# Refining a nanobody against a trigger factor domain

The target is the trigger factor C-terminal domain-containing protein from Candidatus Sungbacteria.

Target sequence: MDIAKITDAFRTNIIEELGLEILPDEQKLRLLDKMASLAETRLMIRVGEKLSEAERAEFSNLMTEGDSEKIFAWLAGHGINVEEWLLEEVARLKSELQEQAKAVD

Starting nanobody, numbered sequentially rather than by an antibody scheme: QVQLQQSGGGLVQAGGSLRLSCAASGRTDDIRGMGWFRQAPGKEREFVGGIRLSSGNPTYADSVRGRFTISRDDAKATVYLQMNSLKPEDTAVYYCATSSSWLFFKYGSGIGIWGQGTQVTVSS

Co-folded model of the target and the binder:
Amino acid sequence: MDIAKITDAFRTNIIEELGLEILPDEQKLRLLDKMASLAETRLMIRVGEKLSEAERAEFSNLMTEGDSEKIFAWLAGHGINVEEWLLEEVARLKSELQEQAKAVD
Amino acid sequence: QVQLQQSGGGLVQAGGSLRLSCAASGRTDDIRGMGWFRQAPGKEREFVGGIRLSSGNPTYADSVRGRFTISRDDAKATVYLQMNSLKPEDTAVYYCATSSSWLFFKYGSGIGIWGQGTQVTVSS
Repeated sequence: MDIAKITDAFRTNIIEELGLEILPDEQKLRLLDKMASLAETRLMIRVGEKLSEAERAEFSNLMTEGDSEKIFAWLAGHGINVEEWLLEEVARLKSELQEQAKAVD
Repeated sequence: QVQLQQSGGGLVQAGGSLRLSCAASGRTDDIRGMGWFRQAPGKEREFVGGIRLSSGNPTYADSVRGRFTISRDDAKATVYLQMNSLKPEDTAVYYCATSSSWLFFKYGSGIGIWGQGTQVTVSS
């Protein structure tokens, strides 16, 4: 499973689907950085809601250590597919931004 | 906005050492990760190593583990890459990067700010 390839493809698709090709390249990258940060935050909230109190304590220790590969493996062992959940959260963000674009019209 | 100033690089013989630096300026309070990627001719950009700014804990690609060291200067928002025991296969353009996300930093996703790159050439 190649998280980097999936997120890169999704990043390109977001620019096209939101009609953001006209933005300067710096602004596109900053928007994508903020979206990734928000998707990660939403993913972590959802993870915390699924885990038991004991599992959350163990997960918190793993997050403090900060080794992404260990974290993702641990989540998979607890029935959490990070790649799938990340795609879901990014899709939700994309839908929210599309609604905001309509409201500005 | 965050701006990155890269320095260091150059030509060195195999077995030699180089030190790269990357200084972040501007609105740096949102930065969660900083690190280095590299791109050799004809290849995709690849992760070299990064440091989680909240903990100071570094992570390295397997190809450089034990040879490269990342450190930081908290007072200056600066990250350093010490490259030792350099090999010809380390020849690449090295890019500093920052992100407001650490969990996915090493995969290259969500990186919004890149340095301009610096050439490192290791001759045999």

Every structure and binding outcome here is a computed prediction, and none has been measured.

## G108K/G110T/I113P

The first variant changes the binder's CDR3 loop. Gly108 grazes target Arg11, Gly110 lightly touches target Arg11, Leu32, Asp33 and Ala36, and Ile113 has no steady partner.

Against the starting baseline, the modelled interface deteriorates sharply. No reliable pose emerges, so new contacts are unknown. Replacing glycines and adding proline may restrict the shapes the loop can adopt.

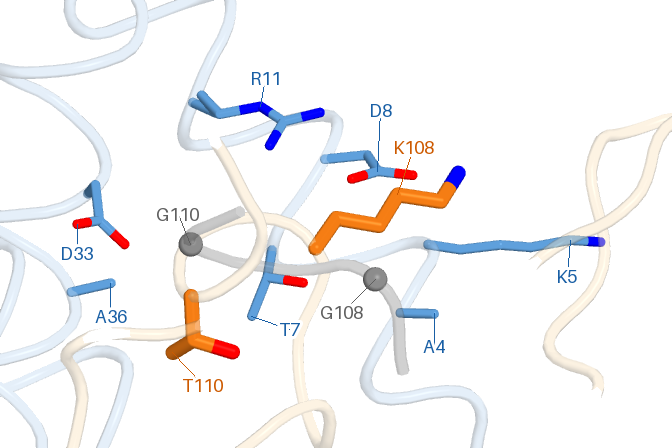
G108K/G110T is overlaid on the baseline pose near target Thr7, Arg11 and Asp33, with old side chains gray, new ones orange and target residues blue. Dashes in these pictures mark polar contacts in a single prediction; the text counts only contacts that most of the models share.

## L103F/I113Q

Binder Leu103 rests against target Glu40, Met44, Ser68 and Phe72. It becomes phenylalanine, while the unengaged Ile113 becomes glutamine.

The modelled interaction gets much weaker, and the binder cannot be placed with confidence. A rigid ring may fit poorly where branched leucine sits, although the glutamine could also contribute.

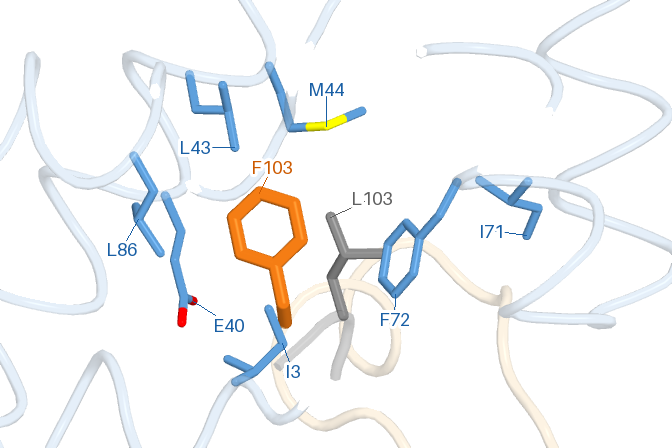
L103F is shown among target Glu40, Met44, Ile71 and Phe72.

## R52Y/Y107K/S109D

In the binder's CDR2, Arg52 hydrogen-bonds to the backbone of target Met63. In CDR3, Tyr107 lies against target Ile3, Ala4 and Phe72, and Ser109 hydrogen-bonds to target Thr7.

With all three replaced, the modelled interface deteriorates severely, leaving no dependable pose. One plausible cost is bringing charged groups onto a largely nonpolar patch.

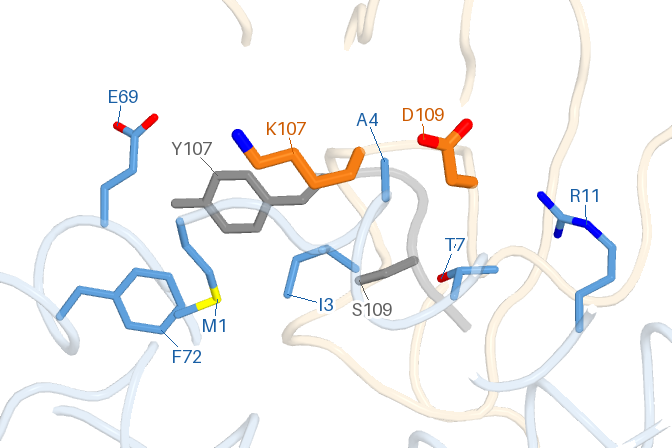
Y107K/S109D appears beside target Ile3, Ala4, Thr7 and Phe72.

## S101H/F104M

Both of these binder residues meet target Glu40. Ser101 hydrogen-bonds to it, while Phe104 presses against it and against target Ile3, Phe72 and Leu86.

The result is a far weaker modelled interaction with no settled geometry. Histidine may be too large for the serine site, and flexible methionine lacks the ring's flat packing surface.

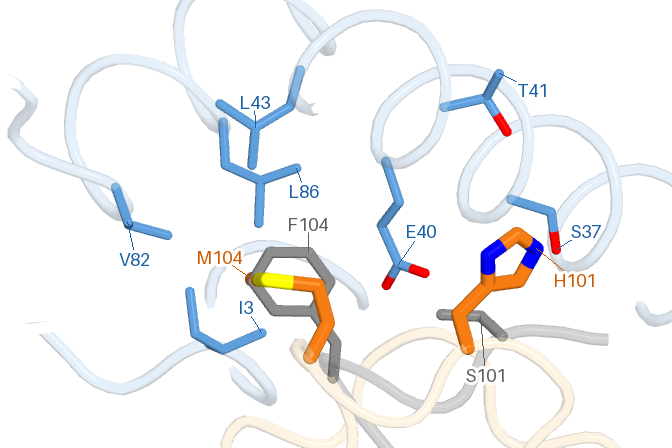
S101H/F104M is drawn with target Ile3, Ser37, Glu40 and Leu86.

## W102S/I111T

Two hydrophobic binder residues become small and polar. Trp102 hydrogen-bonds to the backbone of target Gly66, and Ile111 just brushes target Leu29.

The modelled interface deteriorates greatly, and no trustworthy contacts remain to inspect. Serine is probably too short to reach the target loop as tryptophan does, but its effect is not isolated.

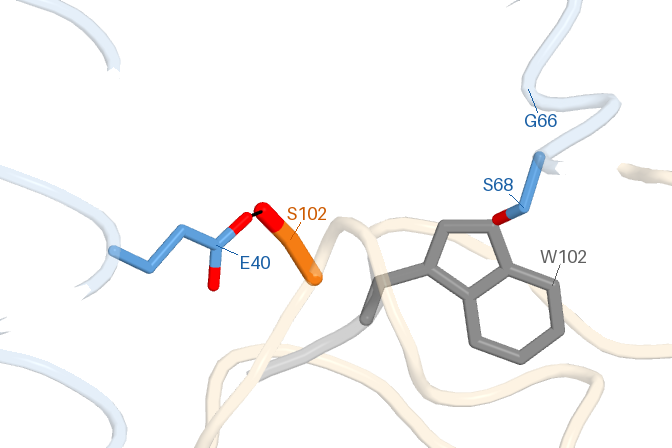
W102S is shown near target Glu40, Gly66 and Ser68.

## R52Q/G108S

Binder Arg52, bonded to the backbone of target Met63, becomes the shorter, neutral glutamine. Gly108, at the edge of target Arg11, becomes serine.

The modelled interaction gets much stronger, and both substitutions enter the baseline. Gln52 keeps the backbone bond, binder Ser55 gains one to the backbone of target Thr64, and Ser108 has no stable contact. Glutamine may let CDR2 settle closer, though serine could also help by shaping CDR3.

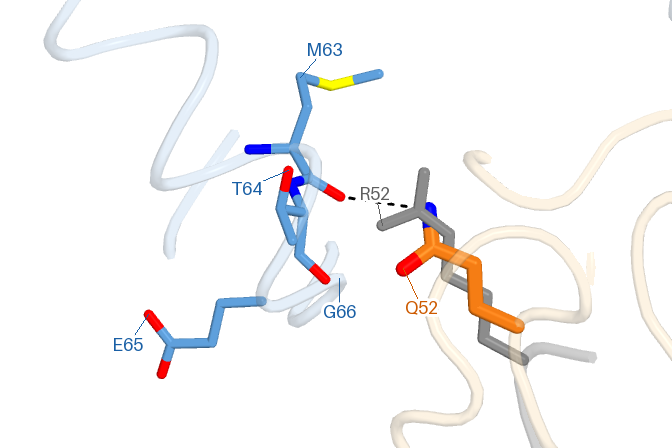
R52Q is shown alongside target Met63, Thr64, Glu65 and Gly66.

## S99P/S101D/L103R

Binder Ser99 and Ser101 hydrogen-bond to target Asp33 and Glu40, respectively. In the new baseline, Leu103 nestles among target Glu40, Met44, Met63, Ser68, Ile71 and Phe72.

These substitutions make the modelled interface deteriorate drastically, with no credible pose. Proline removes a hydroxyl, aspartate probably repels target Glu40, and arginine would bury a charge in mostly hydrophobic surroundings.

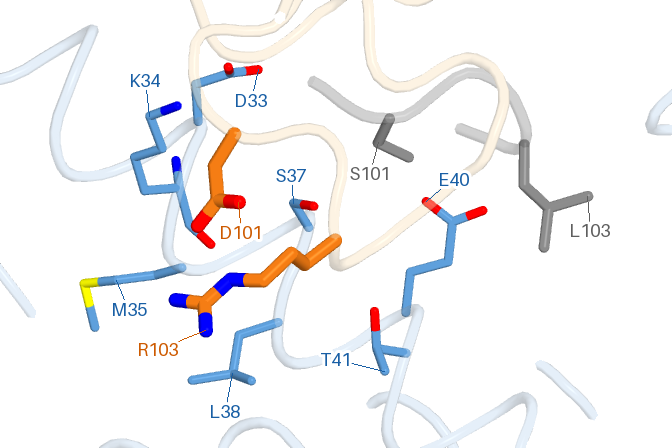
S101D/L103R is overlaid on the baseline pose near target Asp33, Ser37 and Glu40.

## Y107V/I111L/G112F

Binder Tyr107 covers target Ile3, Ala4 and Phe72. Ile111 now leans on target Leu32, and Gly112 shares a backbone-to-backbone hydrogen bond with target Leu29.

A much weaker modelled interaction follows, and the binder's placement is uncertain. Valine offers less surface than tyrosine, while a bulky residue at 112 may disrupt the close backbone approach.

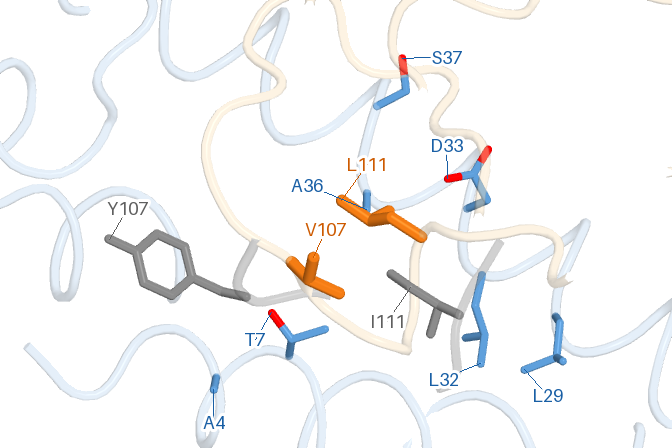
Y107V/I111L is laid onto the baseline pose beside target Ala4, Thr7, Leu29 and Leu32.

## N57Y/F104W/I111R

All three binder side chains grow. Asn57 bonds to the backbone of target Thr64, Ile111 touches target Leu32, and Phe104 sits among target Ile3, Glu40, Leu43, Phe72, Val82 and Leu86.

The modelled interface deteriorates steeply and yields no convincing arrangement. Tryptophan may overfill the phenylalanine pocket, and arginine seems a poor partner for leucine.

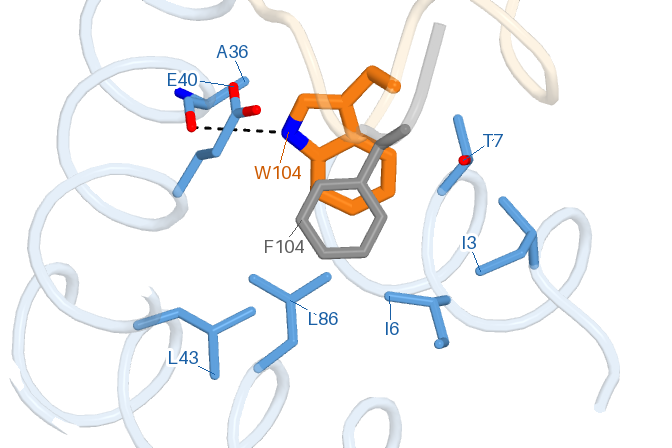
F104W appears among target Ile3, Glu40, Leu43 and Leu86.

## Q52R/P58T/S108G

This variant restores the binder's original residues at 52 and 108 and replaces Pro58. Of the three, only Gln52 has a steady contact, with the backbone of target Met63.

The modelled interaction gets far weaker, with no reliable pose. Undoing the earlier gain could account for the decline, although losing proline may also loosen CDR2.

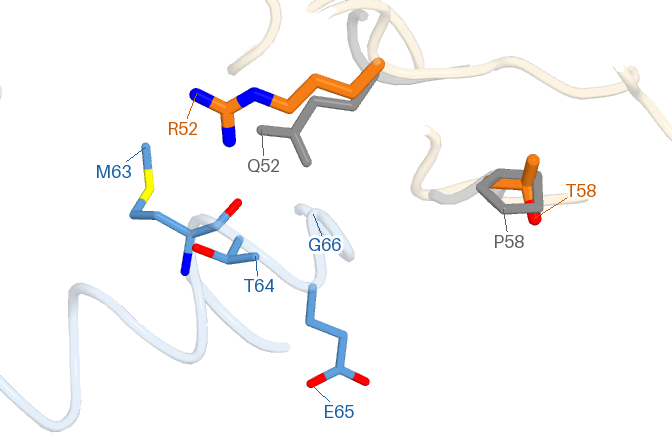
Q52R/P58T is overlaid on the baseline pose by target Met63 through Gly66.

## Q52N/S55L

Binder Gln52 and Ser55 hydrogen-bond to the target backbone at Met63 and Thr64, respectively. The first is shortened and the second made nonpolar.

Here the modelled interface deteriorates badly, and the docking is unresolved. Leucine cannot make serine's side-chain bond, and asparagine may fall short of its partner.

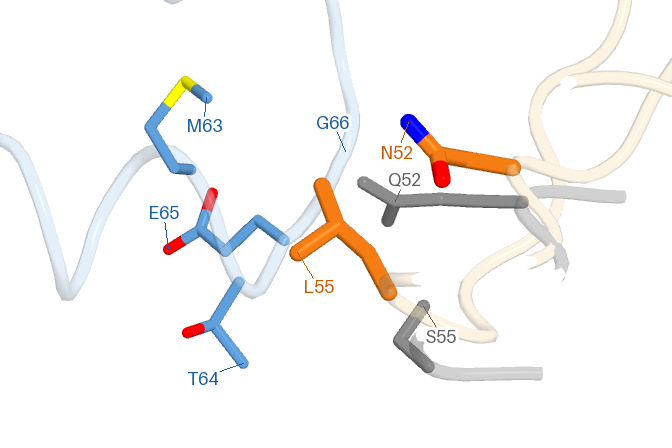
Q52N/S55L is shown next to target Met63, Thr64 and Glu65.

## W102L/F104V/I111W

Binder Trp102 bonds to the backbone of target Gly66, Phe104 fills the pocket around target Phe72 and Leu86, and Ile111 meets target Leu32.

Moving the aromatic bulk makes the modelled interaction much weaker, without a clear pose. Leucine lacks tryptophan's hydrogen-bond donor, valine probably underfills the pocket, and tryptophan may crowd position 111.

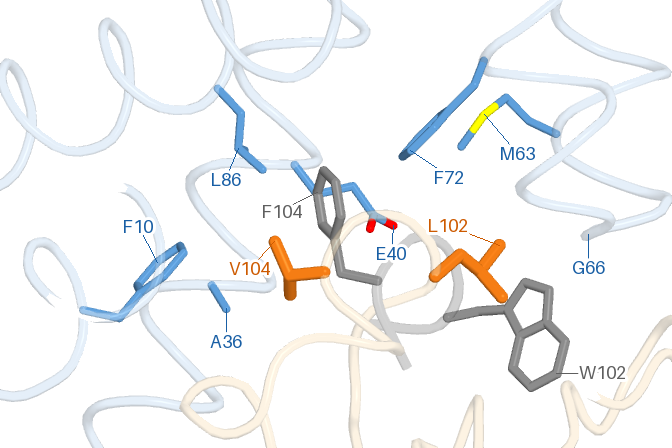
W102L/F104V is drawn with target Glu40, Gly66, Phe72 and Leu86.

## Q52N/Y107G

Binder Gln52, bonded to the backbone of target Met63, again becomes asparagine. Tyr107 loses the side chain that lies over target Ile3, Ala4 and Phe72.

The modelled interaction gets weaker, though a pose survives. Asn52 only skims target Met63, and Gly107 scarcely reaches target Ile3, Ala4 and Thr7. Binder Phe104 loses its packing against target Glu40 and Val82, while Ser101 gains contact with target Ala36.

Both replacements appear too short. Since Q52N is shared, the larger decline with Q52N/S55L suggests that Ser55 matters in this baseline.

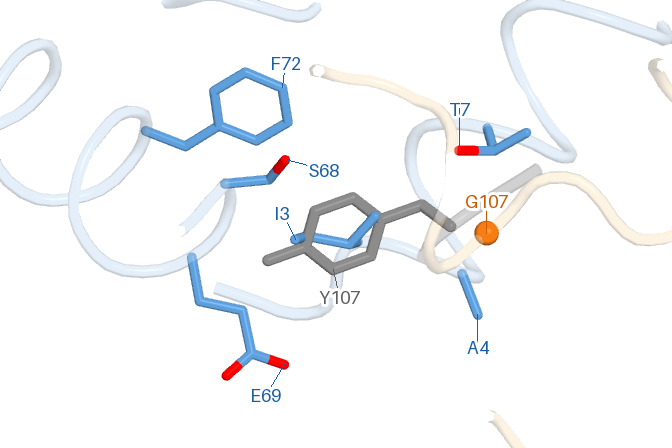
Y107G is shown facing target Ile3, Ala4, Thr7 and Phe72.

## Q52Y/L103D

Tyrosine replaces binder Gln52 at the backbone of target Met63. Aspartate replaces Leu103, whose neighbours include target Glu40, Met44, Ile71 and Phe72.

The modelled interface deteriorates heavily, and no pose is dependable. Burying a carboxylate beside target Glu40 is probably costly, and tyrosine may not reproduce glutamine's bonding geometry.

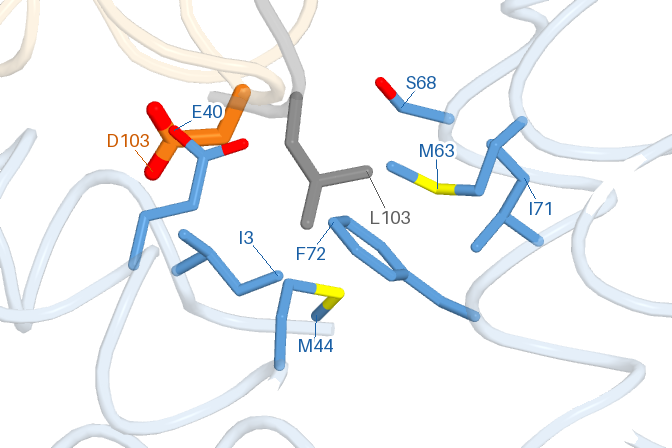
L103D is laid onto the baseline pose among target Glu40, Met44, Ile71 and Phe72.

## S99L/L103F

Binder Ser99 gives up the hydroxyl that bonds to target Asp33. Leu103, beside target Met44, Ile71 and Phe72, again becomes phenylalanine.

The modelled interaction is far weaker, and its geometry is uncertain. Both variants containing L103F fare poorly, hinting that shape matters here as well as hydrophobicity, although neither tests it alone.

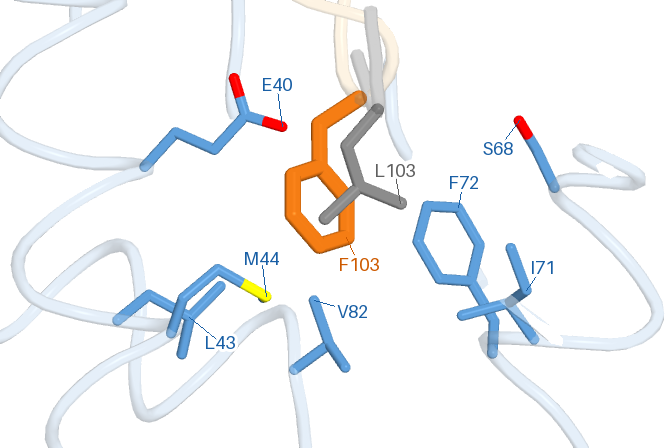
L103F appears with target Leu43, Met44, Ile71 and Phe72.

## N57T/G110L/I113R

Binder Asn57 bonds to the backbone of target Thr64. Gly110 makes only glancing contact with target Arg11 and Leu29, and Ile113 rests on target Arg30.

The modelled interface improves greatly, and all three substitutions join the baseline. Thr57 keeps the backbone bond and adds packing against target Glu65. Leu110 fits against target Thr7, Phe10 and Ala36, and Arg113 forms a salt bridge with target Glu26.

Elsewhere, the backbones of binder Trp102 and Leu103 gain bonds to target Glu40, and Ser101 meets target Ala36. The binder loses the salt bridge from Asp30 to target Lys34, the bond from Ser99 to target Asp33, and Leu103's contact with target Met44. Filling a nonpolar space and pairing opposite charges plausibly outweigh these losses, but no single substitution can take the credit.

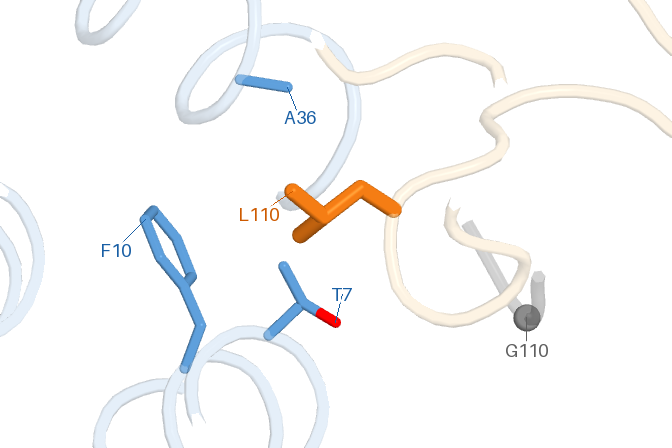
G110L is shown with target Thr7, Phe10 and Ala36, with the previous binder laid onto the new pose.

## T57S/S100Y/S101T

Binder Thr57 contacts target Thr64 and Glu65. Ser100 bonds to target Asp33 through both backbone and side chain, while Ser101 lies against target Ala36 and bonds to target Glu40.

The modelled interface deteriorates sharply, leaving the binder without a clear placement. Every replacement keeps a hydroxyl, so size is a likelier cause: tyrosine and threonine may crowd the target helix, while serine at 57 offers less packing.

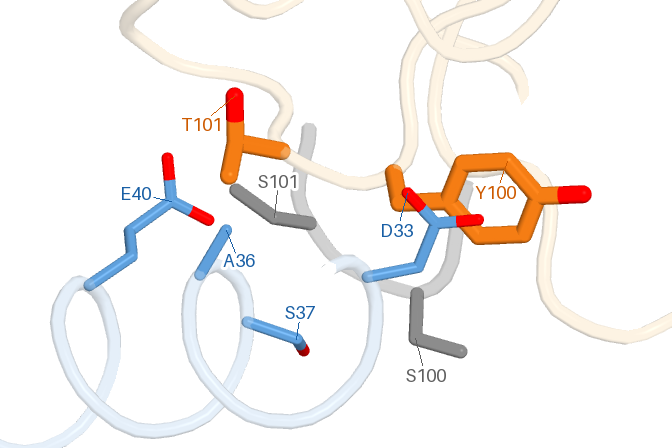
S100Y/S101T is drawn against target Asp33, Ala36, Ser37 and Glu40.

## R32Y/S101R

Arg32, in the binder's CDR1, forms a salt bridge with target Glu40, to which Ser101 also hydrogen-bonds. This variant effectively moves the positive charge to position 101.

The modelled interaction gets much weaker, and no reliable pose is found. Tyrosine cannot keep the salt bridge, and arginine is probably too bulky to restore it from the serine site.

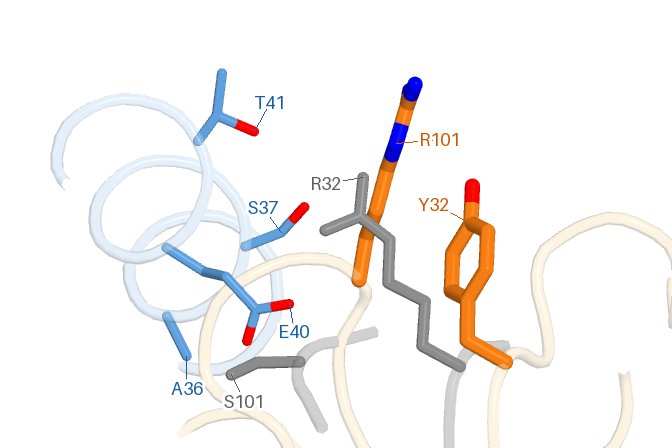
R32Y/S101R is overlaid on the baseline pose near target Ala36, Ser37 and Glu40.

## The resulting design

The best design carries R52Q/N57T/G108S/G110L/I113R. Its interface is confidently predicted, and its modelled interaction is much stronger than the starting nanobody's.

Final sequence: QVQLQQSGGGLVQAGGSLRLSCAASGRTDDIRGMGWFRQAPGKEREFVGGIQLSSGTPTYADSVRGRFTISRDDAKATVYLQMNSLKPEDTAVYYCATSSSWLFFKYSSLIGRWGQGTQVTVSS

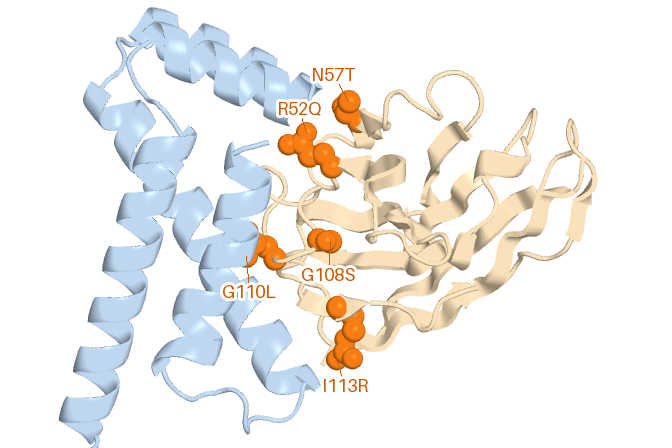
The whole final complex is shown with the target pale blue, the binder pale orange and side chains that differ from the start as orange spheres.

## What this target wants from a binder

The predictions favor a hydrophobic CDR3 fitted to the target's helices. Binder Leu103, Phe104 and Tyr107 gather around target Phe72, and Leu110 covers target Thr7, Phe10 and Ala36. Beside them, small serines at binder positions 100 and 101 bond to target Asp33 and Glu40.

Positive side chains at binder positions 32, 106 and 113 pair with target Glu40, Glu69 and Glu26, respectively. The target backbone from Met63 to Gly66 suits hydrogen-bonding partners of suitable reach, here binder Gln52, Thr57 and Trp102.

The predictions disfavor bulk at binder positions 100 and 101, charge or an aromatic ring at 103, replacing the aromatics at 102, 104 and 107, and shortening Gln52. Because every variant combines substitutions, these preferences for individual positions remain inferences.